# Reading a Helical Interface: A Minibinder on Viral A-type Inclusion Protein

One arginine stands out in this binding site: a positive charge set among methionines, on a surface that is almost entirely helical. An acid can pair with it, while the methionines offer nonpolar, flexible surface to nonpolar side chains. The target is viral A-type inclusion protein from Cytophagia, and the binder is a 63-residue minibinder that makes its contacts through two helices. Every structure and every binding effect in these notes is computed, not measured.

Target sequence: MKHLFFFFAVSVLIVNQGCNNKAEHDHHETEVSSDANGALYDEVMKIHDEVMPKMNDLYKTKEALKKQIADTPNITEEKRKELEDKISKIEAASKSMMVWMREFNPPADSLGDVVVKEYLEDQLETVKKVKENILEVMPAEKN

Starting binder: SPEELLSILLRLAFRFFKILMKIYDELKDDDDDDDDDDFEIAQKIQQFYMDLFELIEKIFESQ

Predicted complex (target, then binder):
């Protein structure tokens, strides 16, 4: 399990480097607005956690669609475009999640609880749209 | 509780992803490329994060 060893070593490094931010998670100030922003942050991250397993399913679906095009020598133009449109939508949905993760950066608490709240409310709406886009391109359940 | 530990580990994994992407962005010397889909290193970091997230969840699934 070389992936597990690598993850353990990396996790130790993350904890050391993240002390500035991680030492204060679950720590609350006396400010009620700070507690509310913690709850908003948790809502945003809950959606992130729901979407992450689906990203691997989308990758597999995309690869299967590419293989279907490659393995169908007499595919009609209409069918090939249908499959390519599905691939394009999967790629757009997956990219929107990756872009959101790269750009998600809550403002410093020193800018005020209202600034942080407005950012988190906007991000909650944004990540919900990303989740909807992901669900729209997910493969149908198989019985 | 196992659920609290899972949440902590998933948040650490996400922060690790953010750190790796920040380091990659600082080391990348291109100023005008918007080729995240084609850039091999960024794609490997993203896939590594997806695999890490899944592995952490599977470890707790065996509980």
């Amino acid at each position: 399990m070389k992936h597990l060893f690598f993850f353990f070593a990396v996790s130790v490094l993350i904890v050391n480097q993240g002390c500035n931010n991680k030492a204060e998670h679950d720590h609350h100030e006396t400010e009620v607005s700070s507690d509310a922003n913690g709850a908003l942050y948790d809502e945003v991250m809950k959606i992130h956690d729901e979407v992450m397993p689906k990203m691997n399913d989308l990758y597999k679906t995309k690869e299967a669609l590419k293989k279907q095009i490659a393995d169908t020598p007499n595919i009609t133009e209409e069918k090939r475009k249908e499959l390519e449109d599905k691939i394009s939508k999967i790629e757009a949905a997956s990219k929107s999640m990756m872009v959101w993760m790269r750009e998600f950066n809550p403002p410093a608490d020193s800018l005020g609880d209202v600034v942080v709240k407005e950012y988190l409310e906007d991000q909650l709406e944004t990540v919900k749209k990303v989740k909807e886009n992901i669900l729209e391109v997910m493969p149908a359940e198989k019985n | 509780s196992p659920e609290e530990l899972l949440s902590i580990l998933l948040r650490l994994a996400f922060r690790f992803f953010k750190i790796l992407m920040k380091i990659y962005d600082e080391l990348k010397d291109d100023d005008d490329d918007d080729d995240d889909d084609d850039f091999e290193i960024a794609q490997k970091i993203q896939q590594f994060y997806m695999d890490l997230f899944e592995l952490i969840e599977k470890i707790f699934e065996s509980q």

## R102 and the first helix

The arginine is the target's R102. Near it in the site are the target's M98 and M101, then M45, H48, D49, M52 and M55. In the starting design, helix 1 of the binder supplies D25, R11, F14, F17 and K18, and helix 2 supplies Y49, M50 and F53. This design is the first running best. A candidate replaces it only if its predicted binding is better; otherwise the next candidate starts from the same running best.

The first candidate carries D25F and F48H. D25, on helix 1, forms a salt bridge with the target's R102; F48, on helix 2, rests against the target's F7. With D25F and F48H, the binder may well bind the target much less avidly. The model settles on no reliable arrangement, so there are no new contacts to read. A likely factor is charge, since phenylalanine cannot pair with R102, but F48H changes too.

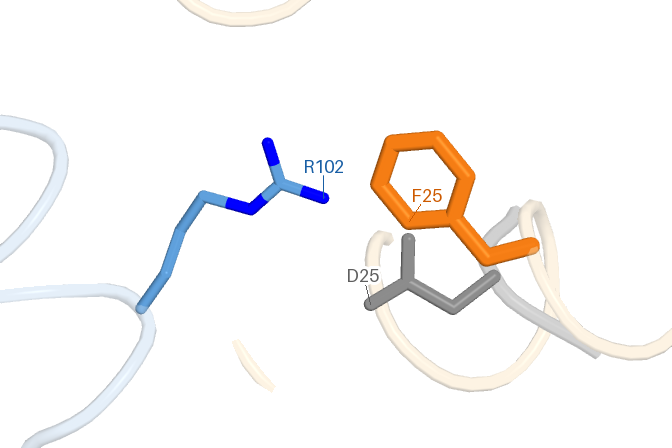
Close-up of D25F laid onto the earlier design's pose, with the old side chain gray, the new one orange and the target's R102 blue. Here and below, any dashes link polar atoms that lie close in one sampled model; only those that persist from model to model count as bonds in the text.

Next come F17M and E54D. F17 sits on helix 1 against the target's M101 and R102, and E54 on helix 2 hydrogen-bonds to N56. Grafting F17M and E54D onto the running best greatly loosens its predicted grip on the target. Again the binding pose is not dependable. Methionine is nonpolar but lacks the aromatic ring, which may matter here; the pairing leaves the blame unassigned.

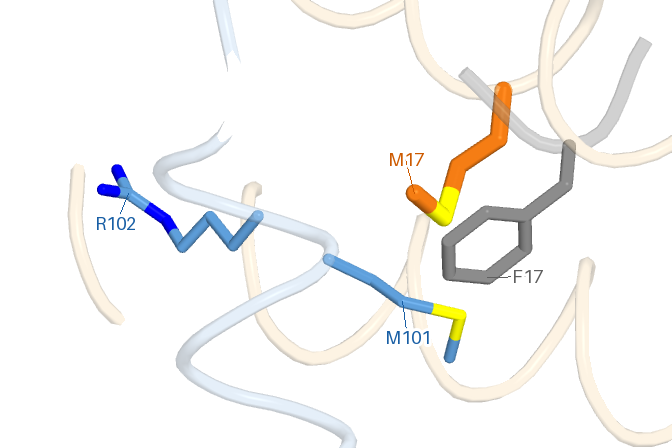
Close-up of F17M beside the target's M101 and R102.

The third candidate combines L12A and R15P, both on helix 1. L12 touches the target's I14 and V15, while R15 has no steady contact with the target. Introduced into this binder, L12A and R15P are a large predicted setback for binding, with no trustworthy pose. Proline commonly disrupts a helix, so R15P could do harm without having touched the target at all. L12A also removes nonpolar surface.

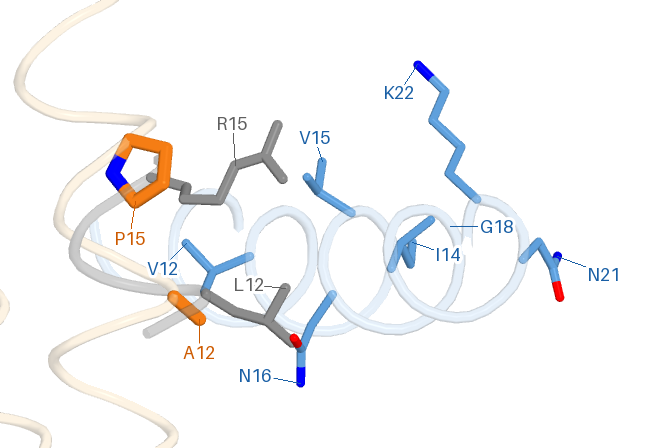
Close-up of R15P and L12A near the target's V12, I14, V15, N16, G18, N21 and K22.

## M45, D49 and the ends of the helices

R11M and F53M move attention to the target's D49. R11, on helix 1, lies against M45 and forms a salt bridge with D49. F53, on helix 2, covers H48, D49, M52 and P53. With R11M and F53M, the binder may well bind the target far less avidly, and the model cannot place it convincingly. Methionine has no charge to offer D49, which is one plausible reason.

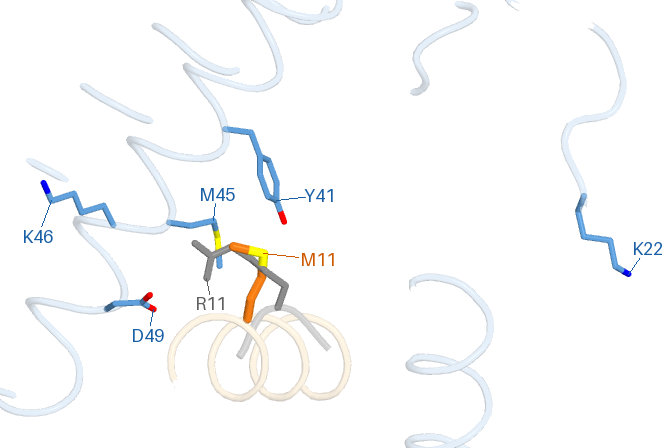
Close-up of R11M near the target's K22, Y41, M45, K46 and D49.

The next candidate pairs F17L with L55F. F17 still contacts M101 and R102; L55, on helix 2, meets the target's L4. Grafting F17L and L55F onto the running best sharply loosens its predicted grip on the target. No interface can be read from the uncertain model. Leucine keeps F17's nonpolar character but not its ring, so greasiness alone may not be enough here.

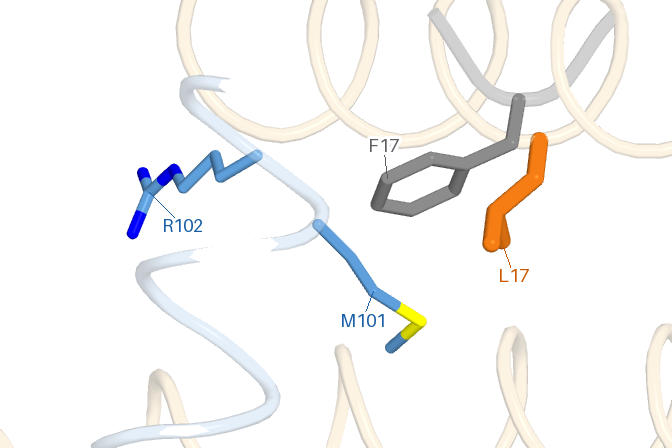
Close-up of F17L beside the target's M101 and R102.

R11M returns, now with K18P and E57I. R11 has the contacts described above. K18, on helix 1, hydrogen-bonds to the target's backbone at M101, R102 and F104, and E57, on helix 2, only grazes D49 and P53. Introduced into this binder, R11M, K18P and E57I are a large predicted setback for binding, and the pose is unresolved. K18P removes a hydrogen-bonding side chain and puts a proline in a helix, a probable double cost, though three changes share the result.

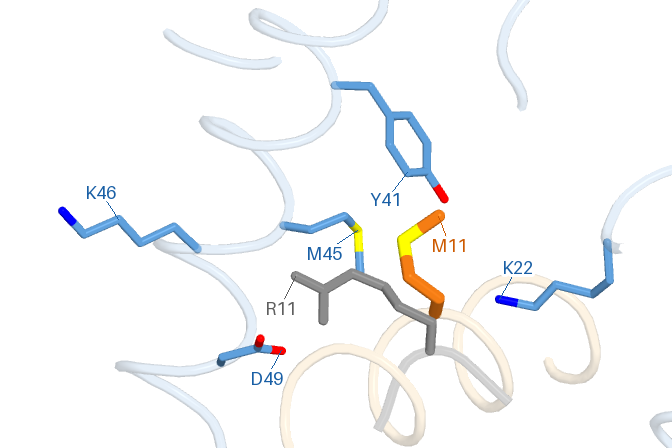
Close-up of R11M laid onto the earlier design's pose, near the target's K22, Y41, M45, K46 and D49.

F17V and D25E touch both sides of the R102 contact: F17 lies against M101 and R102, and D25 forms the salt bridge with R102. With F17V and D25E, the binder may well bind the target much less avidly. Its modelled position is too uncertain to interpret. Glutamate keeps the negative charge, so charge alone does not explain the loss; valine's smaller, non-aromatic side chain may contribute.

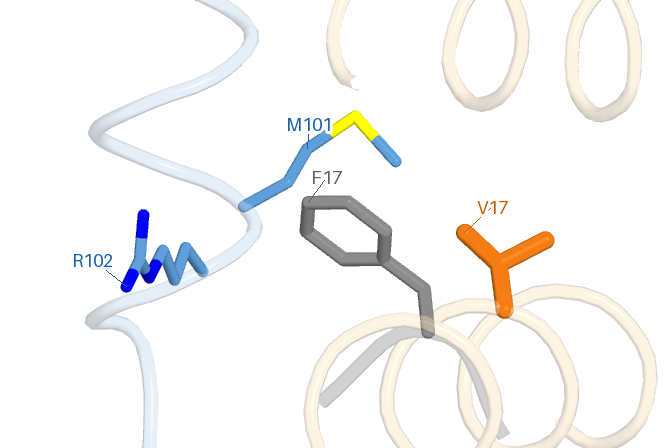
Close-up of F17V beside the target's M101 and R102.

## The M52 patch and H48

The next candidate carries Y24F and M50I. Y24, on helix 1, makes only a glancing contact with the target's R102. M50, on helix 2, sits against M52, M55 and N56. Grafting Y24F and M50I onto the running best improves its predicted grip on the target, and both are carried forward.

F24 still only grazes R102, and I50 keeps M52 and M55 but not N56. The pose shifts: Y49 now also lies against H48, while F16 loses V10 and F53 loses P53. Isoleucine suits a nonpolar patch, a reasonable but partial explanation.

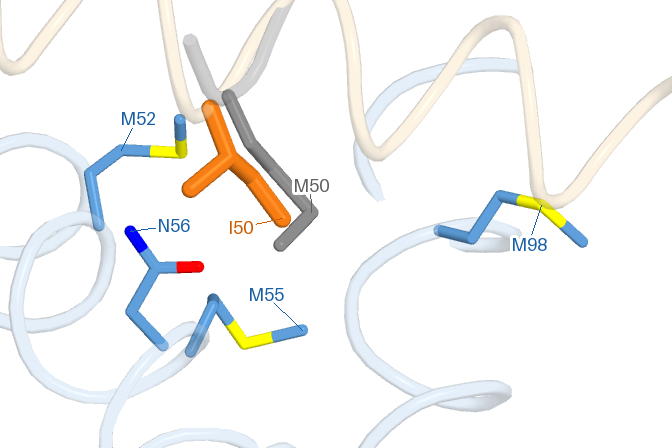
Close-up of M50I near the target's M52, M55, N56 and M98.

From this new running best, L10K, Y49H and F53H are introduced together. L10, on helix 1, just brushes D49. On helix 2, Y49 hydrogen-bonds to H48 and lies against H48, M52 and M101, while F53 touches H48, D49 and M52. Introduced into this binder, L10K, Y49H and F53H are a predicted improvement for binding, and all three stay.

K10 gains a salt bridge with D49. H49 keeps the hydrogen bond to H48 and its contacts with M52 and M101; H53 keeps D49 and M52. Q46 also reaches M101. The new opposite-charge pair is the clearest likely benefit, though the trio cannot be separated.

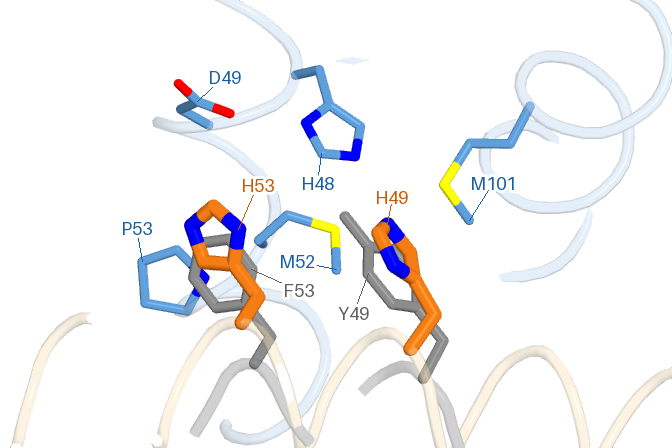
Close-up of Y49H and F53H near the target's H48, D49, M52, P53 and M101.

F14L, K18L and D51N follow. F14, on helix 1, spans the target's M45, H48, M101 and F104. K18 makes the backbone hydrogen bonds at M101, R102 and F104, and D51, on helix 2, has no steady contact. With F14L, K18L and D51N, the binder may well bind the target far less avidly.

L14 loses F104, L18 rests only on R102, and N51 just grazes N56. In the shifted pose, R11 meets Y41, M21 meets M98, and Q46 hydrogen-bonds to the backbone of S94. These gains evidently do not compensate. Leucine's side chain cannot replace K18's hydrogen bonds, a likely part of the cost.

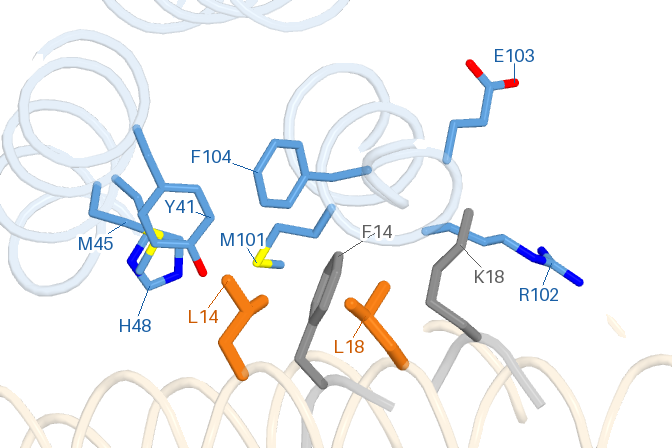
Close-up of F14L and K18L near the target's Y41, M45, H48, M101, R102, E103 and F104.

The next set is F16L, L20M and H53R. In the running best, F16 on helix 1 touches the target's F5, L20 makes no steady contact, and H53 on helix 2 touches D49 and M52. Grafting F16L, L20M and H53R onto the running best greatly loosens its predicted grip on the target.

L16 moves to V10 and L13, and M20 only skims F6. R53 does form a salt bridge with D49 and contacts H48 and M52, but K10 no longer rests against D49. R11 and F17 gain Y41 and R102 respectively. Repulsion among the positive side chains near D49 is one possible reason.

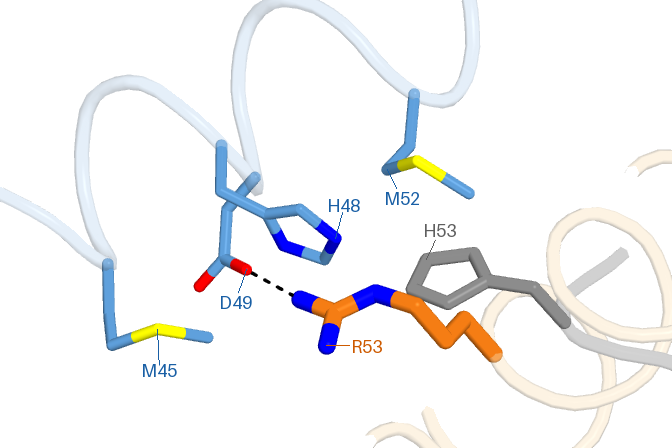
Close-up of H53R near the target's M45, H48, D49 and M52.

## M98, M101 and the second helix

F39D, I50M and H53Y all lie on helix 2. F39 rests on the target's M98, I50 on M52 and M55, and H53 on D49 and M52. Introduced into this binder, F39D, I50M and H53Y are a large predicted setback for binding.

D39 loses its contact, while M50 keeps both of its methionines. Y53 contacts H48, D49 and M52 and hydrogen-bonds to D49. Elsewhere, K10 loses its salt bridge with D49, and Q46 loses M101. An acid is poorly matched to nonpolar M98, so F39D is a plausible contributor.

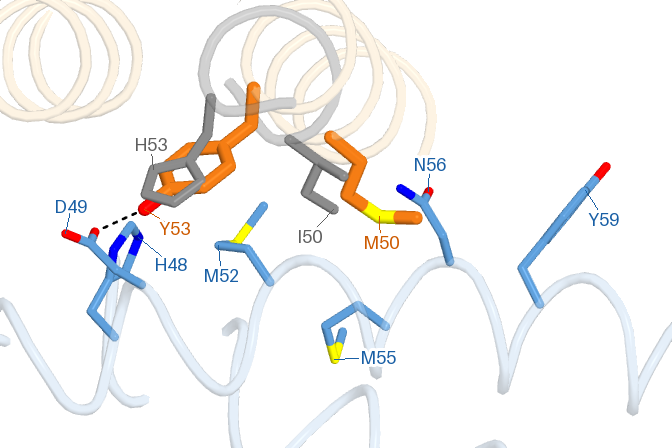
Close-up of H53Y and I50M near the target's H48, D49, M52, M55, N56 and Y59.

F16W and H49T come next. F16 touches the target's F5; H49 hydrogen-bonds to H48 and lies against M52 and M101. With F16W and H49T, the binder may well bind the target much less avidly.

W16 finds F8 and S11, and T49 is left with fleeting contact at M52 and M101. F17 gains R102, and L52 and I56 gain F8, yet K10 loses its salt bridge with D49. Threonine is smaller and has no aromatic ring, which may explain the thinner contact at position 49.

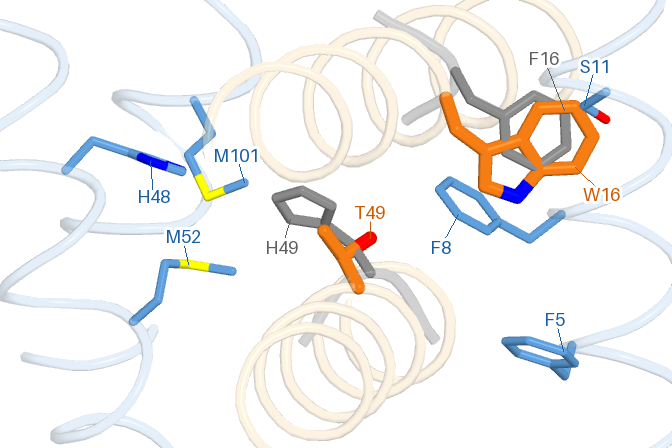
Close-up of H49T and F16W near the target's F5, F8, S11, H48, M52 and M101.

R11H and F16Y are both on helix 1. R11 touches M45 and pairs with D49; F16 touches F5. Grafting R11H and F16Y onto the running best severely loosens its predicted grip on the target. The pose shifts, H11 contacts and hydrogen-bonds to Y41 instead, and Y16 has no steady partner. Histidine is often neutral, making it a less dependable partner for D49 than arginine.

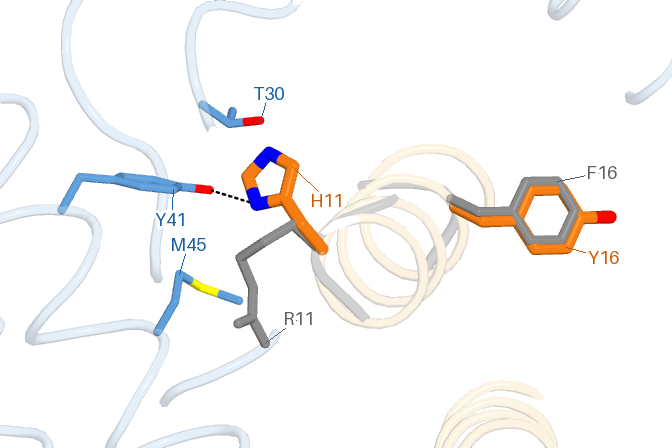
Close-up of R11H and F16Y near the target's T30, Y41 and M45, with the old binder laid onto the new pose.

F14M and F48V follow. F14 spans M45, H48, M101 and F104, while F48 has no steady contact in the running best. Introduced into this binder, F14M and F48V are a clear predicted setback for binding.

M14 loses H48 but keeps the other three contacts, and V48 remains without a partner. R11 gains Y41, F17 gains R102 and M21 gains M98, while K18 loses its hydrogen bond to the backbone of M101. Losing the aromatic ring at position 14 may outweigh those gains.

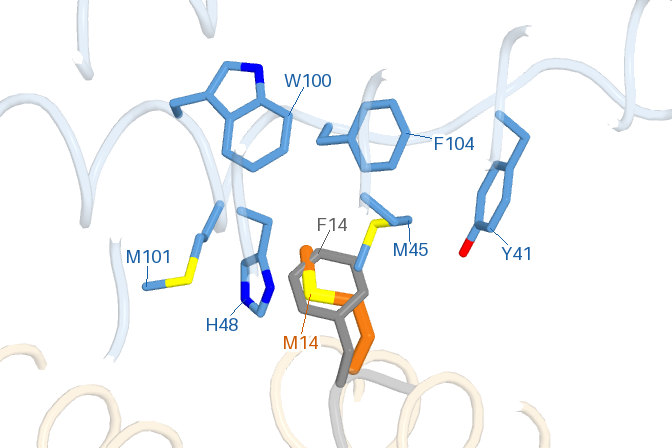
Close-up of F14M near the target's Y41, M45, H48, W100, M101 and F104.

The next candidate has K10L, Q46D and H49Y. K10 forms the salt bridge with D49, Q46 touches M98 and M101, and H49 hydrogen-bonds to H48 beside M52 and M101. With K10L, Q46D and H49Y, the binder may well bind the target far less avidly.

L10 merely skims D49, and D46 keeps only M98. Y49 retains the hydrogen bond and adds contact with H48. F17 gains M98 and Q47 hydrogen-bonds to N56, but D25 loses its salt bridge with R102. Losing two opposite-charge pairs is a likely cost.

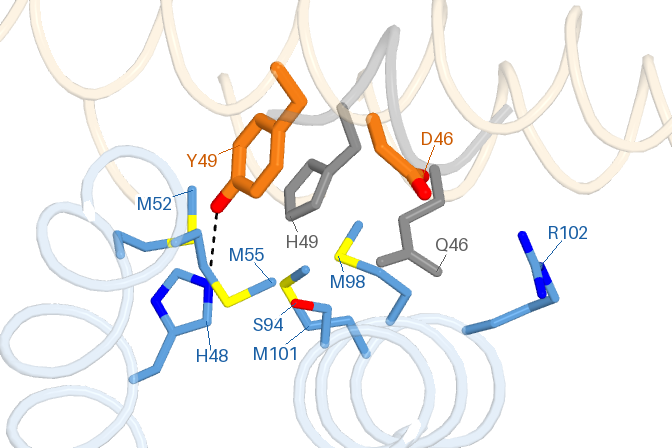
Close-up of H49Y and Q46D near the target's H48, M52, M55, S94, M98, M101 and R102.

F14L returns, this time with I59A. F14 has the same four contacts, and I59, on helix 2, has no steady one. Grafting F14L and I59A onto the running best greatly loosens its predicted grip on the target.

L14 again loses F104, and A59 still touches nothing steadily. K18 loses its hydrogen bond to the backbone of M101, and I50 loses M52. F17, A42 and Q46 gain R102, M98 and the backbone of S94 in turn. Leucine's lack of a ring is the likelier cause, since I59 was not at the interface, though this is not proof.

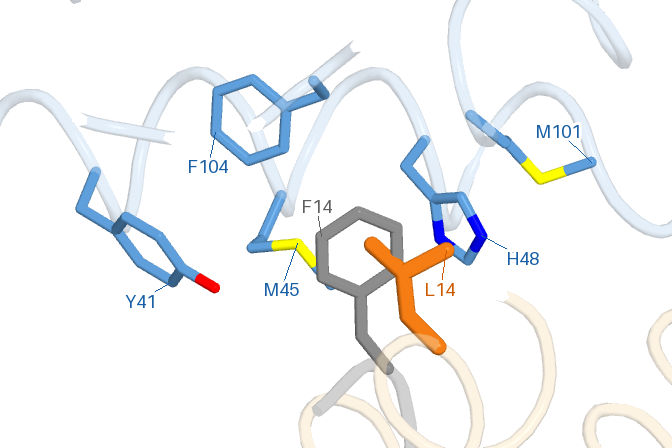
Close-up of F14L near the target's Y41, M45, H48, M101 and F104.

I8V, F16E and I50T are next. I8 has no steady contact, F16 touches F5, and I50 touches M52 and M55. Introduced into this binder, I8V, F16E and I50T are a clear predicted setback for binding.

V8 remains without a partner, E16 only grazes S11, and T50 keeps both methionines and adds N56. F17 gains R102 and M21 gains M98, but Q46 loses M101. The contacts at position 50 do not explain the loss; a charged glutamate in place of a nonpolar ring near F5 may.

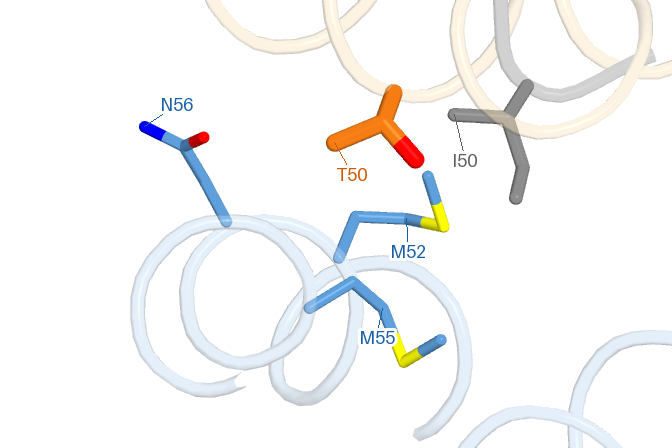
Close-up of I50T near the target's M52, M55 and N56.

A42Q and E54N are both on helix 2. A42 only skims R102, and E54 only skims N56. With A42Q and E54N, the binder may well bind the target more avidly, and both are carried forward.

Q42 contacts M98 and hydrogen-bonds to R102. N54 contacts M52 and hydrogen-bonds to its backbone. The pose shifts, M21 reaches M98, and Q46 hydrogen-bonds to the backbone of S94. Against this, H49 loses M52, and E57 lies near the like-charged D49. New polar contacts from both substitutions probably help, but their shares are unknown.

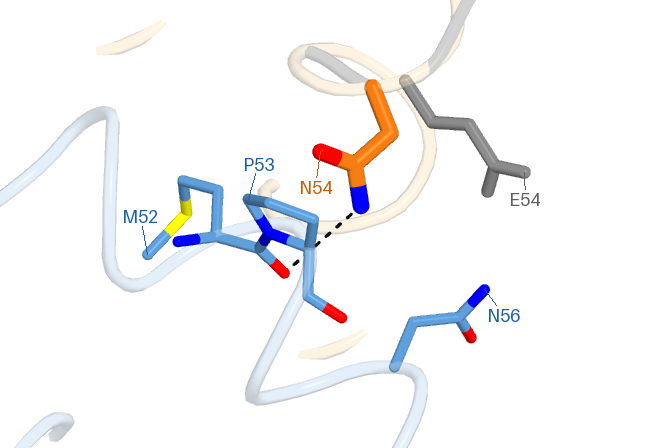
Close-up of E54N near the target's M52, P53 and N56.

This last candidate is the overall best, with predicted binding far better than the starting design's. It carries L10K, Y24F, A42Q, Y49H, M50I, F53H and E54N.

Final binder: SPEELLSILKRLAFRFFKILMKIFDELKDDDDDDDDDDFEIQQKIQQFHIDLHNLIEKIFESQ

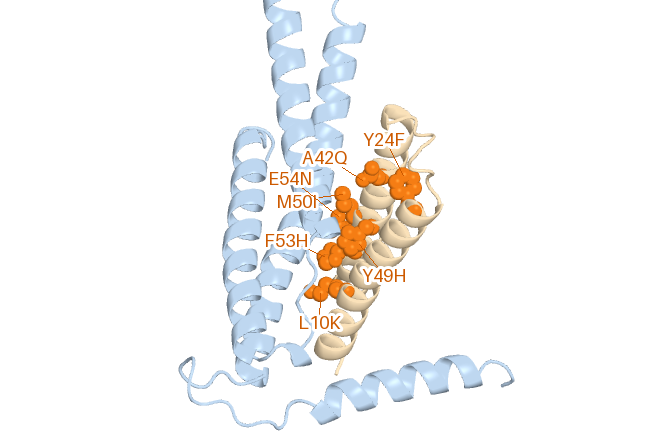
The whole final complex, with the target pale blue, the binder pale orange and the side chains that differ from the start shown as orange spheres.

## What this target wants from a binder

The predictions favor two charge pairings. Positive side chains at binder positions 10 and 11 suit the target's D49, and aspartate at 25 suits R102. More positive charge is not automatically better: H53R came with a large predicted loss.

Between those pairings, they favor phenylalanine at 14 and 17. Leucine and methionine fare worse at both positions, as does valine at 17, though always alongside another change. Phenylalanine at 16 also outlasts leucine, tryptophan, tyrosine and glutamate, so an aromatic ring alone is not sufficient there. K18 is best kept for its hydrogen bonds to the target's backbone; proline and leucine both appear in losing sets.

On helix 2, the favored pattern mixes nonpolar and polar side chains: phenylalanine at 39 for K95 and M98, isoleucine at 50 for M55, histidine at 49 and 53, and glutamine at 42 and 46. Asparagine at 54 appears in the best design, while aspartate there appears in a losing pair.

The predictions advise against proline within helix 1, acids facing M98, and exchanges that give up the pairings with D49 or R102. Most of these lessons come from combined substitutions, so they are best held as working hypotheses. E57, close to D49 with the same charge, remains a possible weak point; the only change tried there, E57I, came with two others and settles nothing.